Nanobody replacements against a Streptomyces DUF6415 protein

The target was a DUF6415 family natural product biosynthesis protein from an unclassified Streptomyces.

Target sequence: MSSTRADLNTGTALVTKVLVPYNQKPGEGEIAGLVDALLSHGEFLLADVAQVPEAAAALDDWHTLATGGPEDNPMGNWNYARGLARTIRTLHRVLVSRTGDRLAFVSRPGLPPLAPERAAGHPL

Starting nanobody, numbered sequentially along the chain: EVQLQASGGGLVQPGGSLRLSCAASGISVSKTTNSWYRQAPGKQREVVATIFRLGITIYQDSVEGRFTISRDMAKNTVYLQMNSLKPEDTAVYFCNAIRYKNGYRNYWGQGTQVTVSS

Predicted structure:
């Protein structure tokens, strides 16, 4: 199932809740819920990003995190949640960039196409 | 009690094939993310292949196109089909299951030795 704008907004809300200063670390019960939500959201994104070349590095990072799990120390679960959130943020940026690339590419009749203004490579 | 039982390892010549099995009890493979890891002597354990709860698979670059992870819900078993085996695939292979509900839970099976040698 492909992601929608509402799904991306939900994931952004999760990321914002997690990527806070360390003195705002929630209790372990809340962290466990956030990890579950982050992992579920990341899985949901996989169908959209699996064949997107620009997402390959973040997908590899996701794979490593999702399978490696938290470190066994007092901050392990929180650091894990934060790592998941950073990776999801990157996946979101890639997905948003593709939408922006479509919107930035405006056909001009009789003229060459404009060069993409964002993450796309610039010809030398 | 959650148990994962890996089997199917052995000695095989380069270019050969093996199928590893990981029979699960105490959890359902339909509700977990399942991976195969391998560890060669003196090296860190590394993830080889993963099948996520929704069925999407991810492979380590060195095995993509040669290995296939799959699962059988009725037998509650995860498989790793390994084709075109190379000496560098020699390692102890471990199956792993991850359950996310109420926090991250990580379960490991015993290793099964795969040796690829002339």
């Amino acid at each position: 199932m492909s992601s929608t704008r509402a799904d991306l907004n939900t994931g952004t809300a999760l990321v914002t809740k997690v990527l806070v200063p360390y003195n705002q670390k929630p209790g372990e019960g809340e962290i466990a819920g956030l990890v579950d939500a982050l992992l579920s959201h990341g899985e949901f994104l996989l169908a959209d990003v699996a064949q997107v070349p620009e997402a390959a590095a973040a997908l590899d990072d996701w794979h490593t995190l999702a399978t490696g799990g938290p470190e066994d120390n007092p901050m392990g679960n929180w650091n894990y949640a934060r790592g998941l959130a950073r990776t999801i943020r990157t996946l979101h940026r890639v997905l948003v960039s593709r939408t922006g690339d479509r919107l930035a590419f405006v056909s001009r009749p009789g003229l060459p196409p404009l060069a993409p203004e964002r993450a796309a490579g610039h010809p030398l | 009690e959650v148990q994962l039982q890996a089997s199917g390892g052995g000695l095989v010549q380069p270019g050969g094939s093996l199928r590893l099995s990981c029979a699960a009890s105490g959890i359902s493979v339909s509700k977990t993310t399942n991976s195969w890891y391998r560890q060669a002597p003196g090296k860190q354990r590394e993830v080889v292949a993963t099948i996520f709860r929704l069925g999407i698979t991810i492979y380590q670059d060195s095995v993509e196109g040669r290995f296939t992870i799959s699962r059988d819900m009725a037998k509650n078993t995860v498989y790793l089909q390994m084709n075109s085996l190379k000496p560098e695939d020699t390692a102890v292979y471990f199956c792993n299951a991850i359950r996310y509900k109420n926090g991250y839970r990580n379960y490991w099976g015993q290793g099964t030795q795969v040796t690829v040698s002339s």

All structures and binding outcomes here were computed as predictions, and none was measured in an experiment.

1. The first mutant had histidine in place of Thr33 in CDR1 and aspartate in place of Phe52 in CDR2. It ranked lower than the starting design, which remained the reference, and could not be placed reliably on the target. Thr33 had only grazed the target's Glu43, while Phe52 had rested against Glu43, Leu46 and Ala66. Putting a negative charge beside that glutamate and a hydrophobic patch was a plausible cause, though the histidine may have contributed.

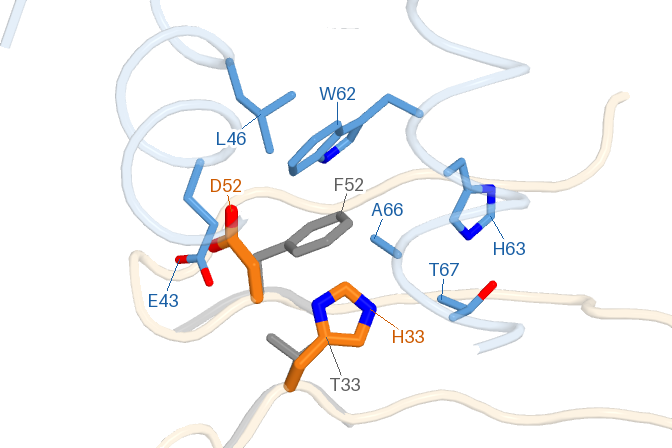
Asp52 and His33 laid onto the earlier pose near Glu43, Leu46 and Ala66, with old side chains gray, new ones orange and target residues blue. These views use one predicted model apiece and draw its polar contacts as dashes; only those that persist from model to model count as bonds in the text.

2. With proline in place of Leu54 in CDR2, the modelled interface improved, and this mutant became the reference. Leucine had hardly reached the target's Glu43, whereas proline sat against it. Proline restricts the backbone, so it may have held the loop in a shape that suited this helix.

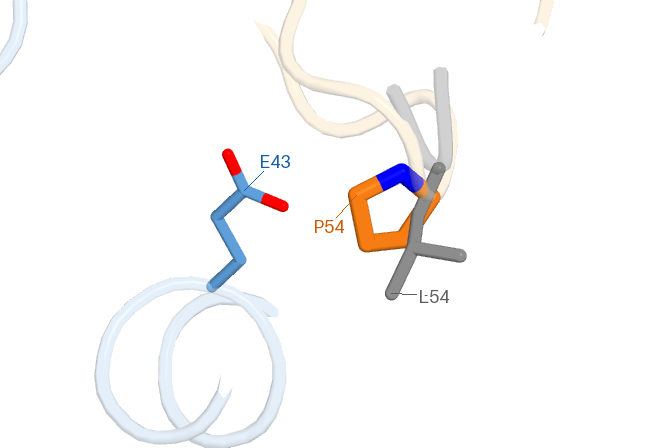
Proline in place of Leu54, beside the target's Glu43.

3. Asparagine in place of Ser35 in CDR1, with arginine in place of Tyr100 in CDR3, was predicted to be strongly deleterious. Ser35 had brushed the target's Thr67 and Tyr100 had leaned on its Leu39, but the mutant had no dependable binding position. A long, charged arginine may have fitted poorly beside the leucine, or asparagine may have crowded the space near Thr67.

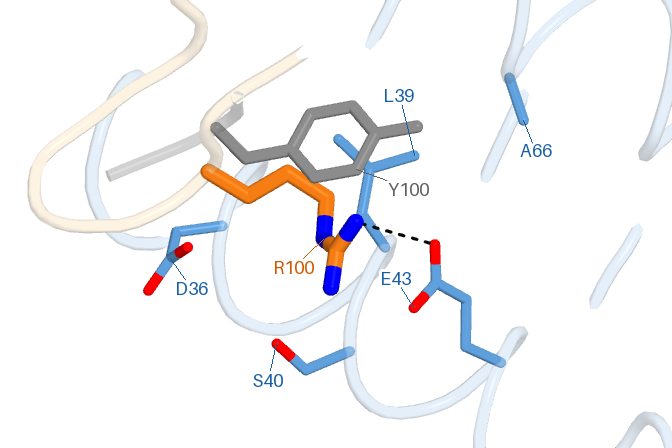
Arginine in place of Tyr100, with the target's Asp36, Leu39 and Glu43.

4. Two CDR2 replacements, tyrosine in place of Arg53 and serine in place of Ile58, were predicted to weaken binding greatly, leaving the mutant's placement uncertain. Arg53 had formed a salt bridge with the target's Glu43 and a hydrogen bond with Ser40, and Ile58 had lain against His63. Tyrosine could not supply the charge and serine offered little nonpolar surface, so either loss could have mattered.

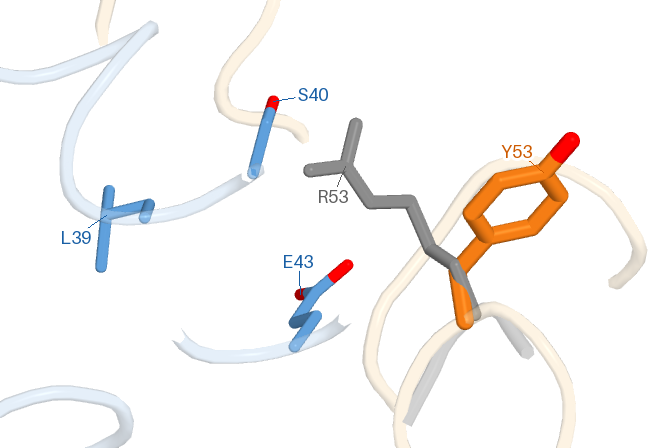
Tyrosine in place of Arg53, laid onto the earlier pose near the target's Leu39, Ser40 and Glu43.

5. This mutant carried serine in place of Thr33 and alanine in place of Pro54. It ranked far lower, with no convincing arrangement on the target. In the reference, Thr33 now hydrogen-bonded to the target's Glu43, which Pro54 also touched. Serine kept a hydroxyl, but both replacements were smaller and more flexible, which may have loosened the fit around that glutamate.

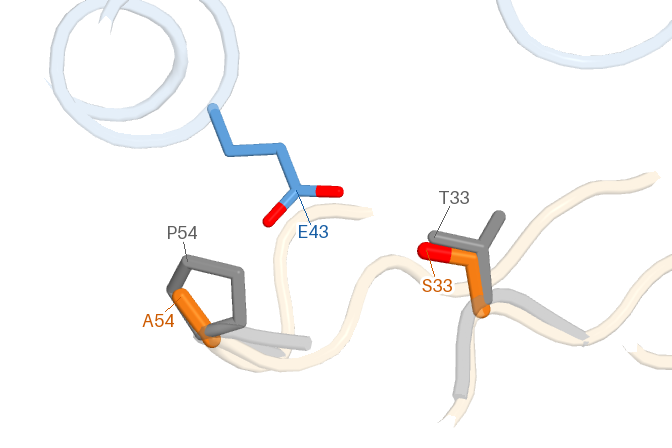
Ala54 and Ser33 laid onto the earlier pose beside the target's Glu43.

6. With methionine in place of Arg53 and glutamate in place of Ile56, both in CDR2, the modelled interface deteriorated sharply and the binding position became doubtful. Methionine kept much of arginine's length without the group that had bonded to the target's Ser40 and Glu43. Glutamate put a charge where isoleucine had covered the target's Leu46 and Ala47. Both looked like chemical mismatches, but their effects could not be separated.

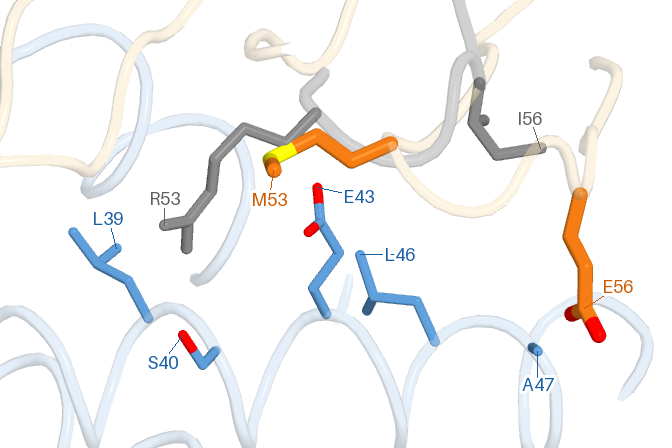
Met53 and Glu56 with the target's Ser40, Glu43, Leu46 and Ala47.

7. A mutant with phenylalanine in place of Pro54 and arginine in place of Lys101 in CDR3 was predicted to bind worse. The new ring kept contact with the target's Glu43 and reached its Phe44, while arginine, like lysine, only skimmed Asp36. The backbone of the binder's Arg53 gained a hydrogen bond to Glu43, but its Phe52 lost touch with the target's Ala66. The added contacts perhaps failed to make up for proline's rigidity.

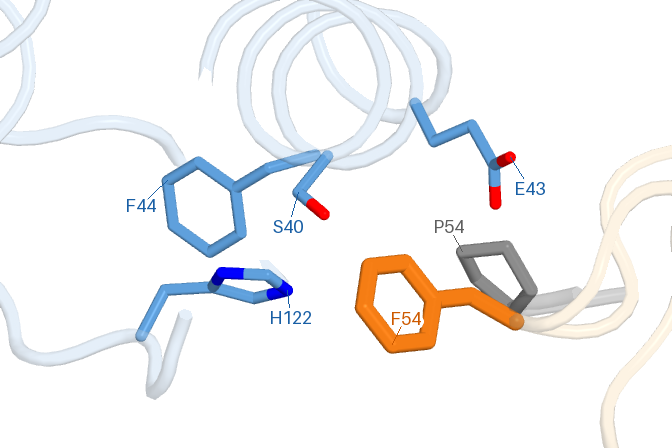
Phenylalanine in place of Pro54, near the target's Ser40, Glu43 and Phe44.

8. In CDR3, tyrosine in place of Ile98 and isoleucine in place of Tyr104 ranked much lower and gave no trustworthy complex. Ile98 had rested on the target's Thr67. Tyr104 had lain over the target's Gly69 and Pro70 and hydrogen-bonded to the backbone at Thr67 and Gly69. Isoleucine offered neither a flat ring nor a side-chain hydrogen bond donor, and tyrosine may have been too bulky at position 98.

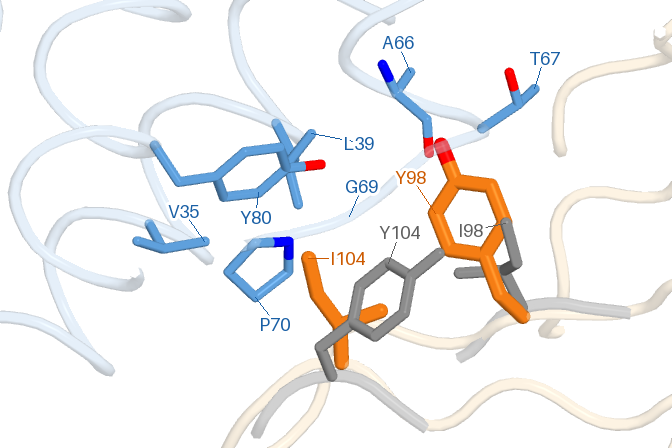
Ile104 and Tyr98 laid onto the earlier pose near the target's Thr67, Gly69, Pro70 and Tyr80.

9. Leucine in place of Phe52, on its own, was predicted to weaken binding severely. The phenylalanine had nestled among the target's Glu43, Leu46, Trp62 and Ala66, and without it the nanobody could not be positioned with confidence. Since leucine is also hydrophobic, the site seemed to need the size or flat shape of the ring.

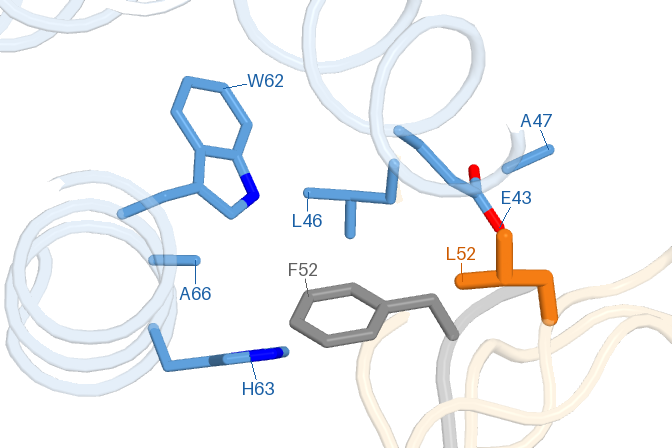
Leucine in place of Phe52, among the target's Glu43, Leu46, Trp62 and Ala66.

10. The next mutant had leucine in place of Ile58 and threonine in place of Tyr100. It was predicted to bind far better and became the reference. Leu58 kept the contact with the target's His63 and also reached Leu46. Thr100 still touched the target's Leu39 and added a hydrogen bond to Asp36, which also gained a salt bridge from the binder's Arg53. The smaller threonine may have made room for that pairing, though neither replacement was tested alone.

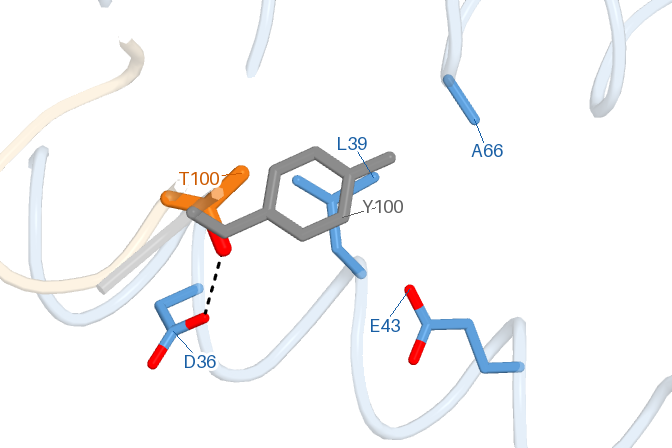
Threonine in place of Tyr100, with the target's Asp36, Leu39 and Glu43.

11. Tyrosine in place of Arg53, together with phenylalanine in place of Tyr104, made the modelled interface deteriorate badly, and no reliable placement emerged. Arg53 had by now paired with both Asp36 and Glu43 of the target, which a neutral ring could not reproduce. Phe104 lacked the hydroxyl of Tyr104, a residue that had hydrogen-bonded to the target's backbone at Ala66, Thr67 and Gly69. Either polar anchor could have been the decisive loss.

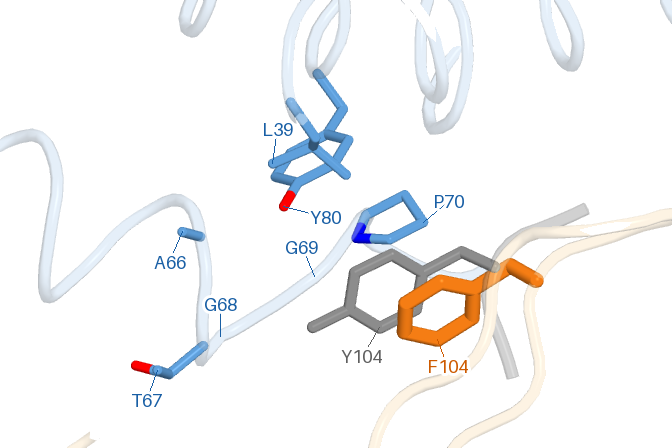
Phenylalanine in place of Tyr104, laid onto the earlier pose near the target's Ala66, Thr67, Gly69 and Pro70.

12. Valine in place of Phe52 and glutamine in place of Tyr59, both in CDR2, were predicted to be highly deleterious, with the binding position unresolved. Tyr59 had made only glancing contact with the target's His63, whereas Phe52 had pressed against Glu43 and Leu46. Given the result with leucine at position 52, the still smaller valine was the likelier cause.

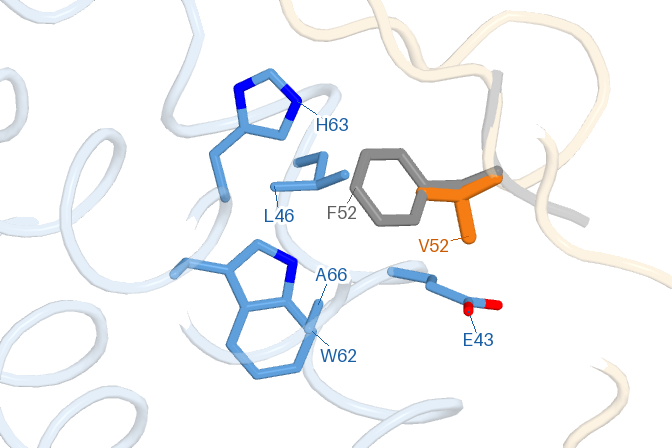
Valine in place of Phe52, laid onto the earlier pose near the target's Glu43, Leu46 and Trp62.

13. Combining valine in place of Phe52 with phenylalanine in place of Tyr104 ranked far lower and yielded no credible complex. It removed both the ring beside the target's Leu46 and the hydroxyl near its Thr67 and Gly69. Losing Phe52 might have been enough, so the mutant said little about the hydroxyl's own value.

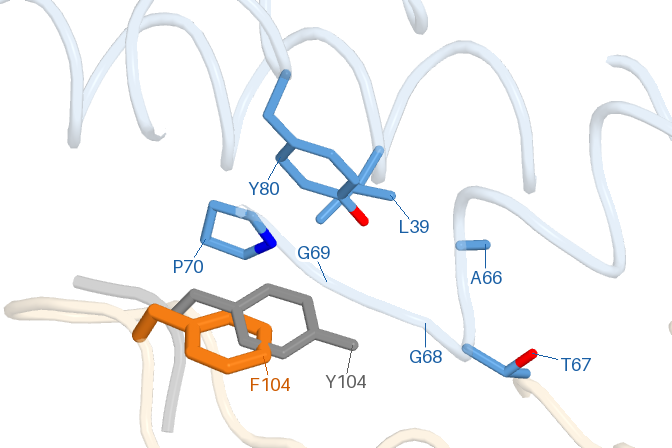
Phenylalanine in place of Tyr104, laid onto the earlier pose beside the target's Thr67, Gly69, Pro70 and Tyr80.

14. With leucine in place of Pro54 and valine in place of Ile56, the nanobody was predicted to bind worse. Leu54 touched the target's Glu43, and the binder's backbone at positions 53 and 54 hydrogen-bonded to it, but the bond from Thr33 to that glutamate disappeared. Val56 kept the target's Leu46 and lost Ala47. As the opposite change at position 54 had helped earlier, giving up proline probably accounted for at least part of the decline.

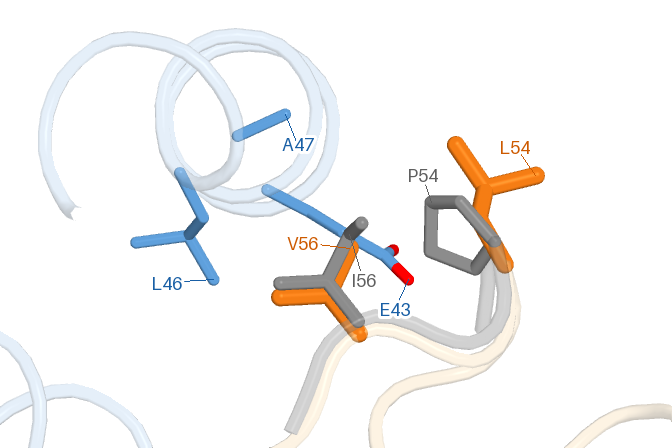
Val56 and Leu54 with the target's Glu43, Leu46 and Ala47.

15. Valine in place of Ile56, this time with tryptophan in place of Tyr104, was predicted to strengthen binding, and the mutant became the reference. With Pro54 present, valine touched the target's Leu46 and Ala47, as isoleucine had. Tryptophan gave up tyrosine's backbone hydrogen bonds and its contact with the target's Leu39, but spread across Gly68, Gly69, Pro70 and Tyr80 and hydrogen-bonded to Tyr80. A broad ring plausibly suited this glycine-rich stretch, although valine's share in the gain was unknown.

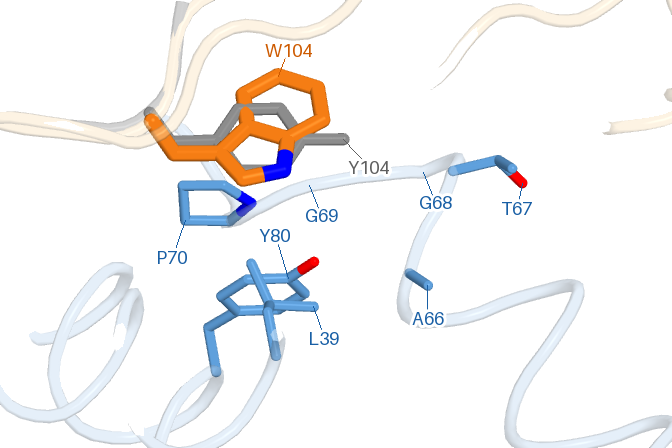
Tryptophan in place of Tyr104, with the target's Gly68, Gly69, Pro70 and Tyr80.

16. Glutamine in place of Asn106 in CDR3 was predicted to be neutral and was not carried forward. Asparagine had made no lasting contact, and the longer glutamine only just reached the target's Thr67, apparently too lightly to matter.

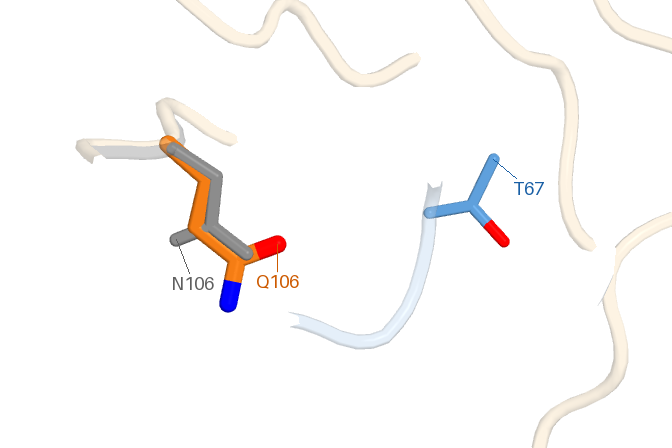
Glutamine in place of Asn106, near the target's Thr67.

17. With valine in place of Pro54, the modelled interface deteriorated, and the reference stayed. Valine scarcely met the target's Glu43, and the binder's Phe52 lost its contact with the target's Trp62. This single replacement supported the idea that proline helped position the surrounding loop.

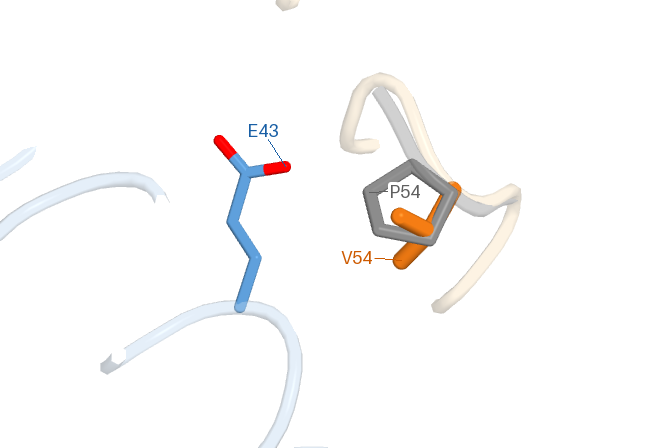
Valine in place of Pro54, beside the target's Glu43.

The best design overall was mutant 15, which carried Pro54, Val56, Leu58, Thr100 and Trp104. It ranked far higher than the start, and its interface was modelled with confidence.

Final nanobody: EVQLQASGGGLVQPGGSLRLSCAASGISVSKTTNSWYRQAPGKQREVVATIFRPGVTLYQDSVEGRFTISRDMAKNTVYLQMNSLKPEDTAVYFCNAIRTKNGWRNYWGQGTQVTVSS

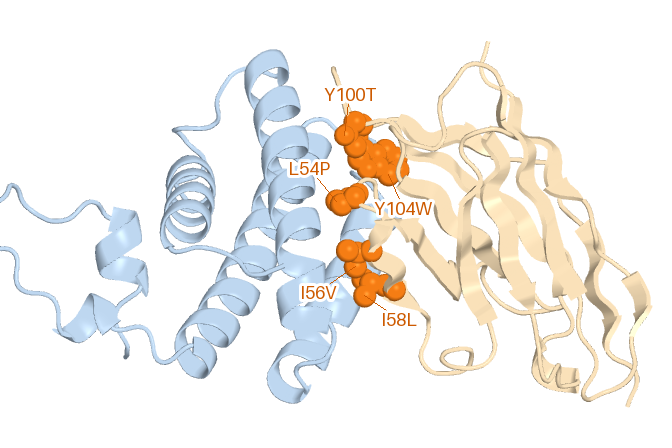
The final complex, with the target pale blue, the binder pale orange and side chains that differ from the start as orange spheres.

Against this target, the predictions favored meeting the acidic helix face of Asp36, Ser40 and Glu43 with a positive charge and small hydroxyl side chains, supplied by the binder's Arg53, Thr33 and Thr100. They favored hydrophobic cover for the target's Leu46, Ala47, Trp62 and His63, from an aromatic ring at binder position 52 and aliphatic side chains at 56 and 58. At position 104, they favored a large ring able to donate a hydrogen bond, lying over the target's Gly68 to Pro70 and Tyr80. The binder's Tyr37, Val47, Thr50 and Ile98 completed the contacts around the target's His63 and Thr67. The clearest preferences, backed by single replacements, were for phenylalanine at 52 and proline at 54.

The predictions argued against shrinking Phe52 or replacing Pro54. With less certainty, since these changes came in pairs, they also disfavored removing the charge of Arg53, putting acidic or small polar residues on the hydrophobic patch, placing arginine at 100, and leaving position 104 without a side-chain hydrogen bond donor.